Engineer: The target is a class IV adenylate cyclase from Candidatus Saccharibacteria: MREIEIKVRLRDKEGLLAVLAGKGVALGEPVHQRDQVFGLPGEAGGDGNTAPWLRVRTETHGQGENETKRTLFTLKRSVTGQLDSIERETEVGDPDIMIAIVKELGFVPFSDLSKTRRTGKLNDVEVCIDSVEGLGDFMELERLADENADPAAITDDLWRIMAELGISRQDEVTDGYDILMKKLREQ

The starting minibinder is: GGTFKDDFVDLMKERVEGLTVEQMERLLGAAQLMLEHIERSYQAIQEAKRQGLDPKEYKRKLDFHKRSSKFLYAFASEMVPYLKRKIAERKAQ

Co-folded model of the target and the binder:
Amino acid sequence: MREIEIKVRLRDKEGLLAVLAGKGVALGEPVHQRDQVFGLPGEAGGDGNTAPWLRVRTETHGQGENETKRTLFTLKRSVTGQLDSIERETEVGDPDIMIAIVKELGFVPFSDLSKTRRTGKLNDVEVCIDSVEGLGDFMELERLADENADPAAITDDLWRIMAELGISRQDEVTDGYDILMKKLREQ
Amino acid sequence: GGTFKDDFVDLMKERVEGLTVEQMERLLGAAQLMLEHIERSYQAIQEAKRQGLDPKEYKRKLDFHKRSSKFLYAFASEMVPYLKRKIAERKAQ
């Protein structure tokens, strides 16, 4: 199975939310995610285009007395000229201890971004709505496809679904949030 | 390796080869502190139970402790003796 996704910037988040509700999409509760990403020296301090090696993600679920937190630690290793990247993720108990270990290993901070994410389903398509601190609002559509599926055909169908939601492909975003933030700060 | 702990230990060992003795000693201290924090957290949960913590809350705290410490404990338990050996080897050169 492979994941095919497209992403857009949202000009009118509230309008889109109304359209989704009209189509029967039930968005889950918001999840706050703070992503602290670490890379090797020279890569993290340079242009910010380097693939992340390590991520400490703190998720906050719920509100008030029902608020819960969990911390996820992700290792990514990219293998050029071979298979896709190796990605491993596990829950850890304390983000500060994990960050201290990562820094002692010689990794340096690369990115520190927070967002609030809501997810839902439109048939077999996952819908993600992100409010990213400092960047604004975004939507992703994602579909799982078998290995034999034509990725271009899936992408075209996802864009047809976007059009049904009133979203133009002119609003497409292909950079990650960390890259978008870096570009914004360099203005 | 098939486990996250094994992959992370492999990454750590690659990084350790480029560290000074002082850097290895700091990393060893961090790994030991991690083990100490895991033990103290467990003991705090047991003390709260003795002082009358609600049984459902005790189970939630204990289950979270076990889940969140599994990776860290396995990692640190392997790396502490490894780092002690590497430090001793470097000091003998």

Every structure and binding change here is predicted by computation, not measured.

Binder Phe4 rests against target Phe73 to Leu75 and Arg88 to Thr90, and binder Phe8 against target Leu54, Phe73, Met98 and Leu105. Is binding lost with Phe4 to Tyr plus Phe8 to Trp?

Analyst: Yes, predicted binding declines, and no reliable pose emerges. The larger rings may crowd these sites.

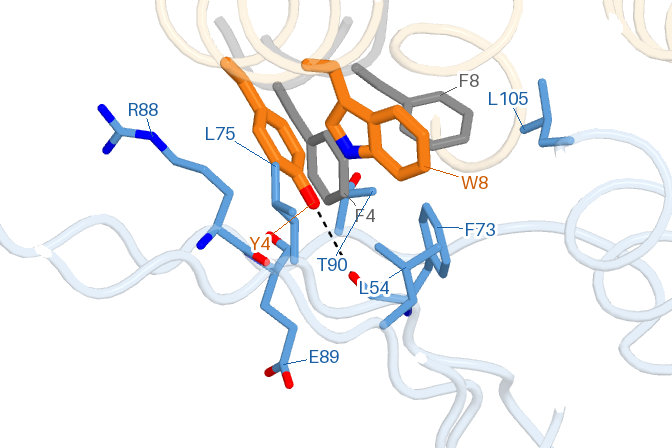
Binder Phe4 to Tyr and Phe8 to Trp, with old side chains gray, new ones orange, and target residues including Phe73 blue. Here and below, any dashes link polar atoms that lie close in one sampled model; only those that persist from model to model count as bonds in the text.

Engineer: Binder Arg67 forms a salt bridge with target Glu91, and binder Phe75 touches target Ile101. Is Arg67 to Tyr with Phe75 to Ala better, worse or the same?

Analyst: Worse, as modelled, with uncertain placement. Removing both a charge pair and a hydrophobic contact is a plausible cause.

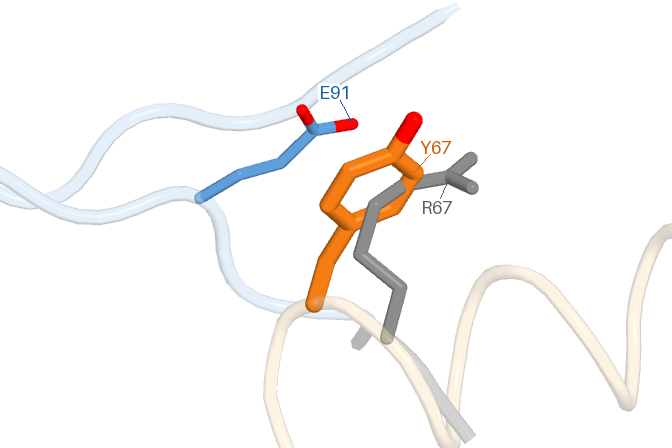
Arg67 to Tyr beside target Glu91.

Engineer: Back at the binder's two well-packed rings, briefly: Phe4 to Pro with Phe8 to Ile, and binding?

Analyst: The pair impairs predicted binding, leaving no dependable pose. Proline may disturb the first helix, and isoleucine may underfill the ring's space.

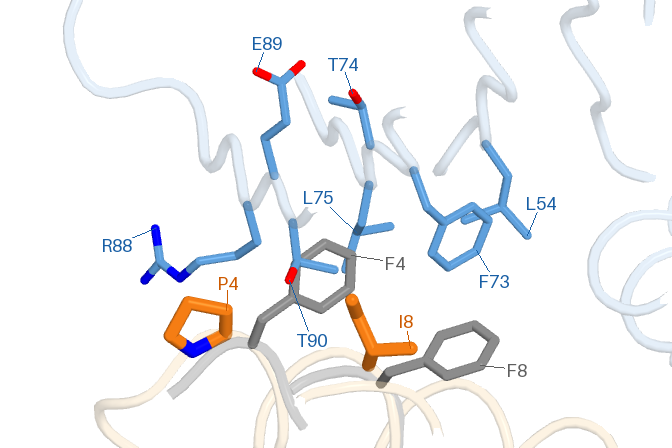
Phe4 to Pro and Phe8 to Ile near target Leu54 and Phe73.

Engineer: Binder Arg26 pairs with target Glu104, and binder Leu72 touches target Val92. With Arg26 to Met and Leu72 to Arg, is binding stronger or weaker?

Analyst: Weaker, by prediction. The pose is unresolved, so blaming the missing charge pair or the long new arginine is only inference.

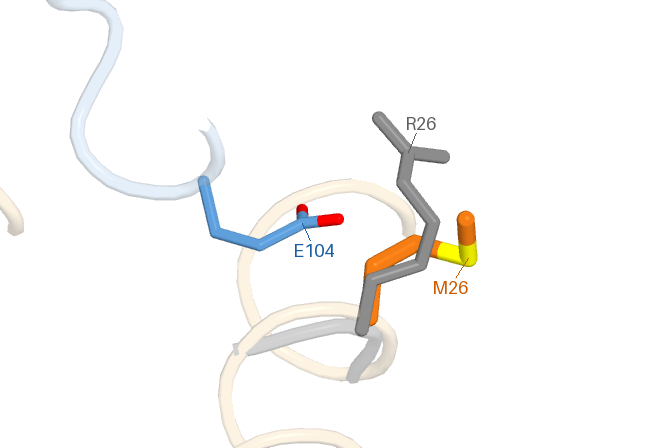
Arg26 to Met, laid onto the earlier pose, beside target Glu104.

Engineer: Binder Phe4 lies on the target's strands, where binder Asp7 pairs with target Arg88. Is binding lost with Phe4 to Trp and Asp7 to Asn?

Analyst: Yes, computed binding falls, without a trustworthy pose. Tryptophan may be too bulky, and neutral asparagine cannot form a salt bridge.

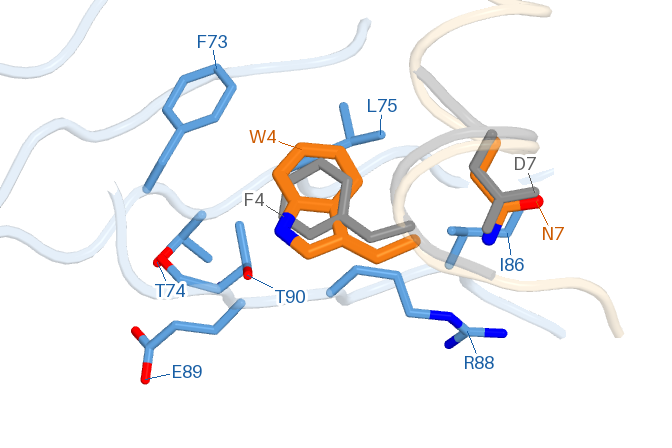
Phe4 to Trp and Asp7 to Asn near target Leu75 and Arg88.

Engineer: His37, on the binder's second helix, touches target Ile97. How does His37 to Tyr compare with the start?

Analyst: About the same in prediction, so the start remains the current lead. Tyrosine also meets Ile97, suggesting either ring serves, while contacts elsewhere come and go.

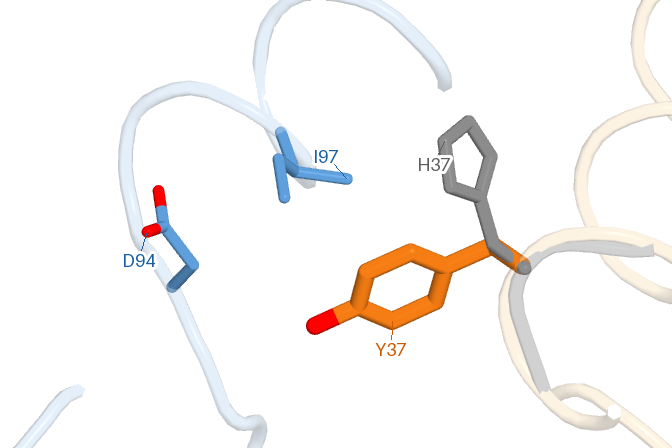
His37 to Tyr near target Asp94 and Ile97, with the old binder laid onto the new pose.

Engineer: Binder Asp7 holds target Arg88, and binder Phe8 fills the hydrophobic patch around target Phe73. Briefly: Asp7 to Asn with Phe8 to Ile?

Analyst: That impairs modelled binding, and no convincing pose appears. Lost charge and reduced packing could each contribute.

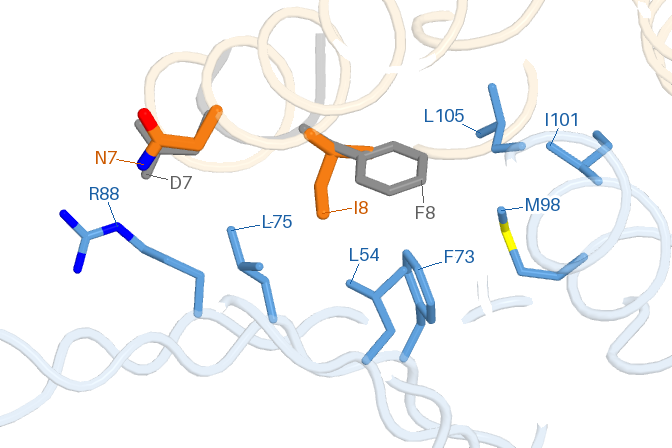
Phe8 to Ile and Asp7 to Asn near target Phe73 and Arg88.

Engineer: Binder Phe4 spans the target's strands, while Phe64, on the binder's third helix, only grazes target Glu91. Phe4 to Met with Phe64 to Lys: stronger or weaker?

Analyst: Far stronger, as predicted, and this variant becomes the current lead. Met4 keeps target Phe73, Leu75, Arg88 and Thr90, Lys64 hydrogen-bonds to the backbone of target Lys69, and binder Phe8 gains target Ile101. Flexible methionine may settle more easily, and lysine may suit the polar edge, but neither swap is isolated.

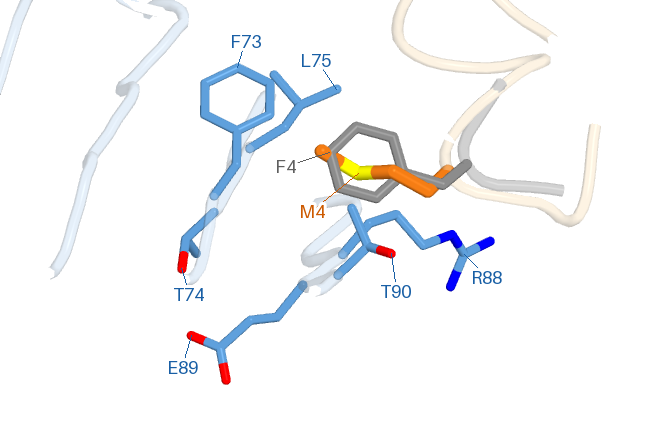
Phe4 to Met against target Phe73, Leu75, Arg88 and Thr90.

Engineer: Binder Leu27 now touches target Ile101 and Glu104, and binder Arg67 still pairs with target Glu91. Is binding lost with Leu27 to Met and Arg67 to Ala?

Analyst: Yes, it is expected to decline. Met27 shifts to target Leu105, and Ala67 hardly reaches Glu91. Losing that salt bridge, and another between binder Glu14 and target Arg77, probably contributes.

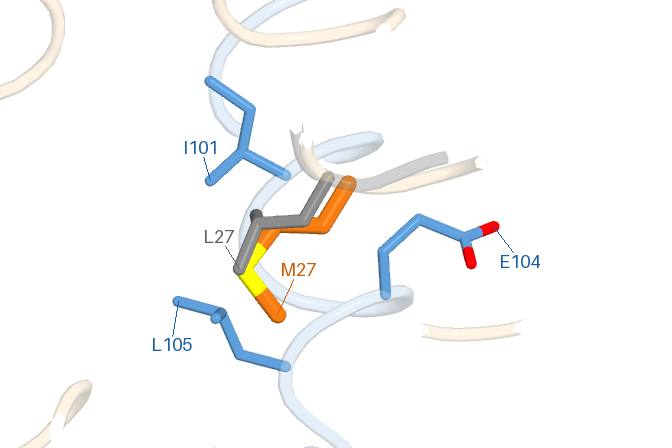
Leu27 to Met near target Ile101, Glu104 and Leu105.

Engineer: Binder Glu14 has that bridge to target Arg77, while binder Ala44 has no lasting contact. Is Glu14 to Lys with Ala44 to Glu better, worse or the same?

Analyst: The same, roughly, in the model. Neither new residue holds onto the target, so this bridge looks dispensable.

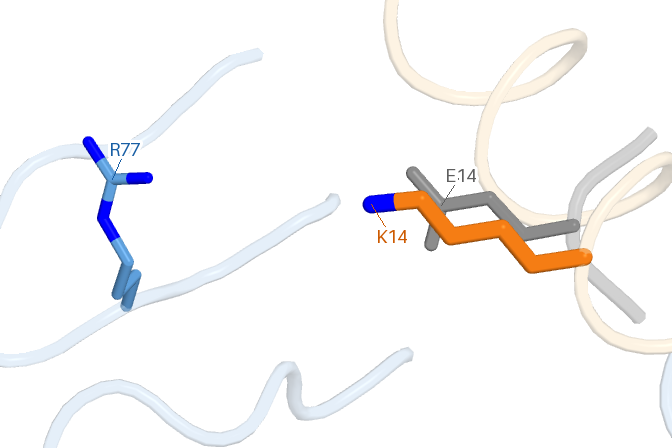
Glu14 to Lys near target Arg77.

Engineer: Leu72, on the binder's third helix, leans on target Val92. Briefly: Leu72 to Glu and binding?

Analyst: It improves predicted binding and joins the current lead. Glu72 still touches Val92 and adds a hydrogen bond to the backbone of target Gly93, while binder Leu27 gains target Leu105. Glutamate's carbon stem probably preserves packing while its carboxylate accepts a bond from the loop's amide.

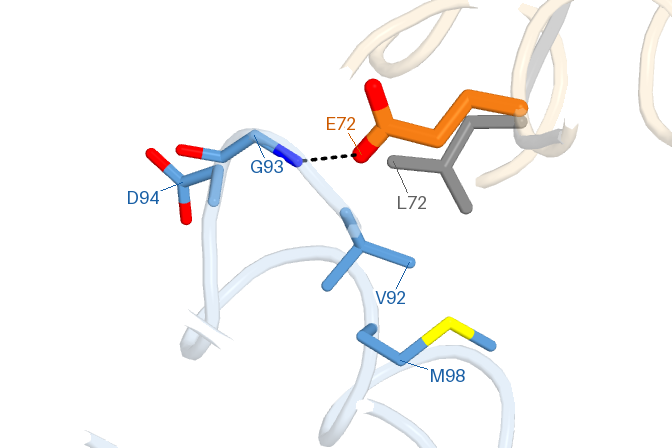
Leu72 to Glu beside target Val92 and Gly93.

Engineer: Binder Arg15 touches target Leu40 and Phe107 and bonds to target Leu105's backbone. Binder Ser68 touches target Glu91 and Val92, with a backbone bond to target Gly93. Arg15 to His with Ser68 to Arg: stronger or weaker?

Analyst: Neither; predicted binding is about equal. His15 releases Leu105, and Arg68 pairs with Glu91, while binder Lys64 loses its links to target Glu91 and Lys69. The new bridge may offset those losses.

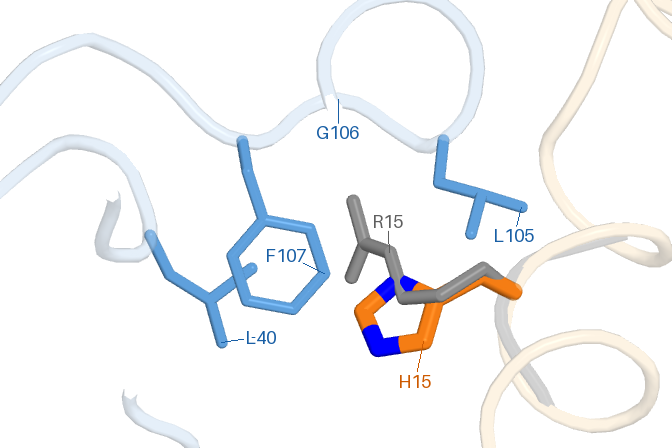
Arg15 to His near target Leu40, Leu105 and Phe107.

Engineer: Binder Leu33 touches target Ile97, and binder Ser68 adjoins the target's Gly93 loop. Is binding lost with Leu33 to Ala and Ser68 to Thr?

Analyst: No, modelled binding is preserved. Ala33 only brushes Ile97, Thr68 meets the loop without the backbone bond, and binder His37 loses target Asp94. These contacts appear to be secondary.

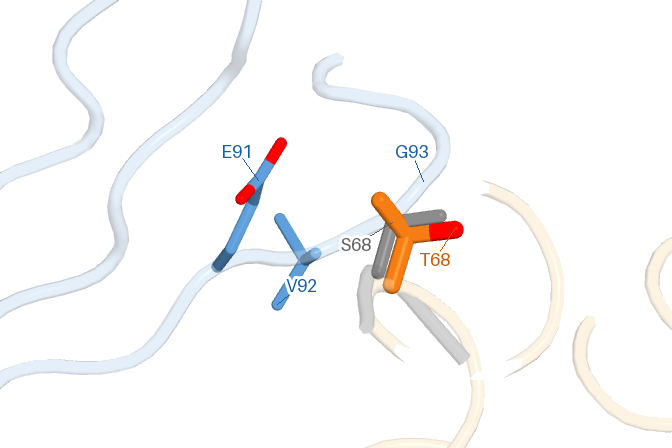
Ser68 to Thr beside target Glu91, Val92 and Gly93.

Engineer: At that same loop, how does binder Ser68 to Thr alone compare with the current lead?

Analyst: About the same, as computed. Thr68 loses the backbone bond, and binder Lys64 its salt bridge, but continued packing against target Glu91 and Val92 may suffice.

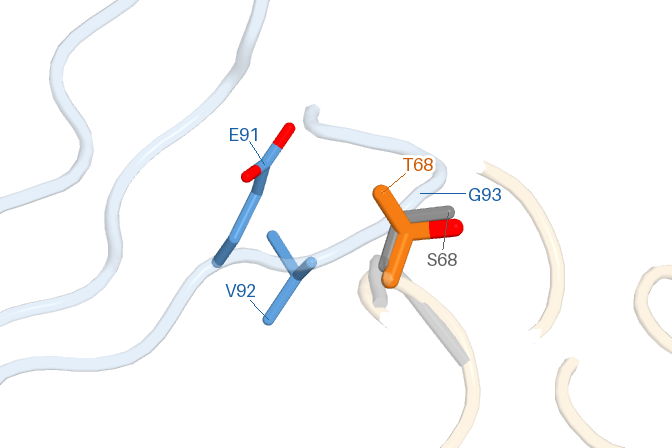
Ser68 to Thr alone, with target Glu91, Val92 and Gly93.

Engineer: Binder Asp7 pairs with target Arg88, and binder Phe75 meets target Ile101. Briefly: Asp7 to Pro with Phe75 to Ile?

Analyst: No appreciable predicted effect. Pro7 rests on target Leu75 and Arg88, binder Met4 loses packing, and Ile75 just skims target Met98. Binder Asp6 takes over the Arg88 bridge, which may compensate.

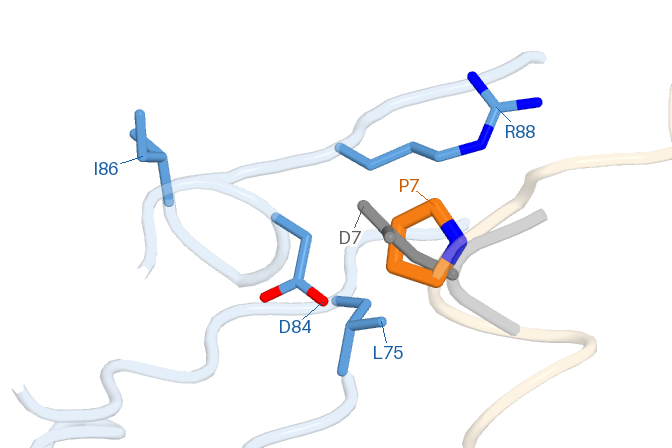
Asp7 to Pro near target Leu75 and Arg88.

Engineer: Leu19, in a binder loop, grazes target Glu104, and binder Met34 covers target Ile97 and Ile101. Leu19 to Arg with Met34 to Glu: stronger or weaker?

Analyst: Neither, by prediction. Arg19 bonds to the backbones of target Glu104 and Leu105, and Glu34 keeps both isoleucines. Placing charge on hydrophobic surface may cancel any benefit from the new bonds.

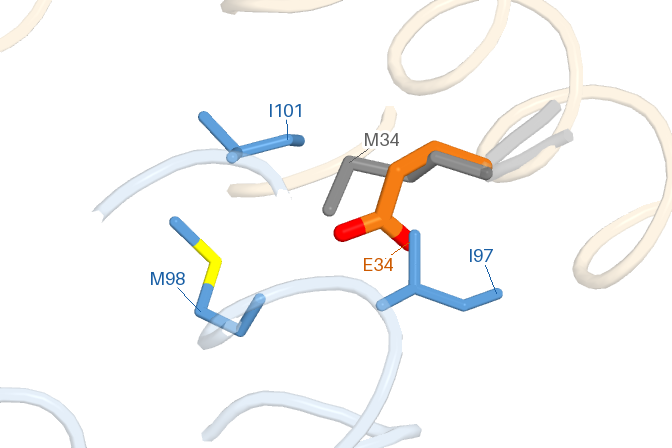
Met34 to Glu near target Ile97, Met98 and Ile101.

Engineer: Binder Met4 lies across the target's strands, beside binder Asp7's bridge to target Arg88. Is binding lost with Met4 to Phe and Asp7 to Glu?

Analyst: No, predicted binding holds about level. Phe4 covers the same surface plus target Glu89, and Glu7 keeps the bridge. This hints, without proof, that the earlier large gain owes more to Lys64 than to Met4.

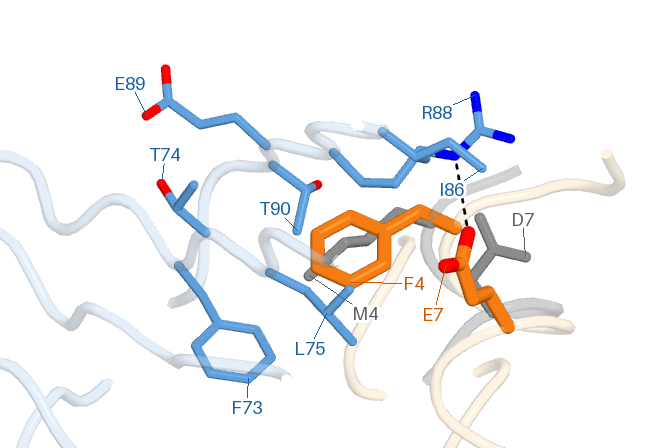
Met4 to Phe and Asp7 to Glu near target Phe73 and Arg88.

Engineer: Which design is best overall?

Analyst: The variant carrying Phe4 to Met, Phe64 to Lys and Leu72 to Glu, with a confident pose and far better predicted binding than the start: GGTMKDDFVDLMKERVEGLTVEQMERLLGAAQLMLEHIERSYQAIQEAKRQGLDPKEYKRKLDKHKRSSKFEYAFASEMVPYLKRKIAERKAQ

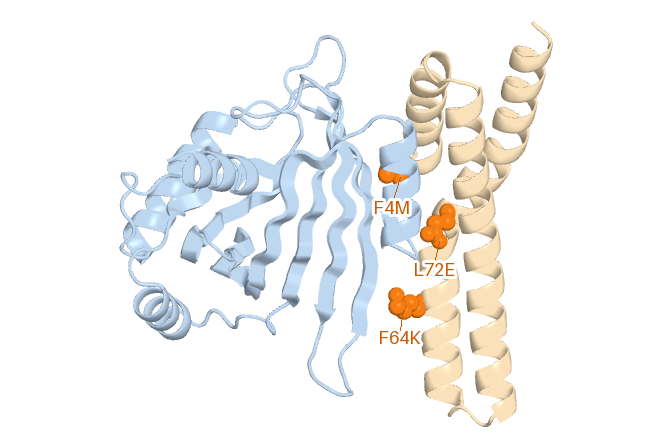
The final complex, with the target pale blue, the binder pale orange and the changed side chains as orange spheres.

Engineer: What does this target want from a binder?

Analyst: The predictions favor a hydrophobic center: Met or Phe at binder position 4 on the target's strands, Phe8 between target Phe73 and the helix bearing Ile101, and binder Leu27 and Phe71 alongside. Around it they favor polar partners, most clearly binder Glu72 at the target's Gly93 backbone. The best design also sets Lys64 and Arg67 by target Glu91, Arg26 by target Glu104, and an acid by target Arg88. Binder positions 14, 33, 37 and 68 appear tolerant.

The predictions discourage Tyr, Trp or Pro at binder position 4, Trp or Ile at 8, Asn at 7, Arg at 72, Ala at 75, and removing Arg26 or Arg67. All those warnings come from paired swaps, so individual blame remains uncertain.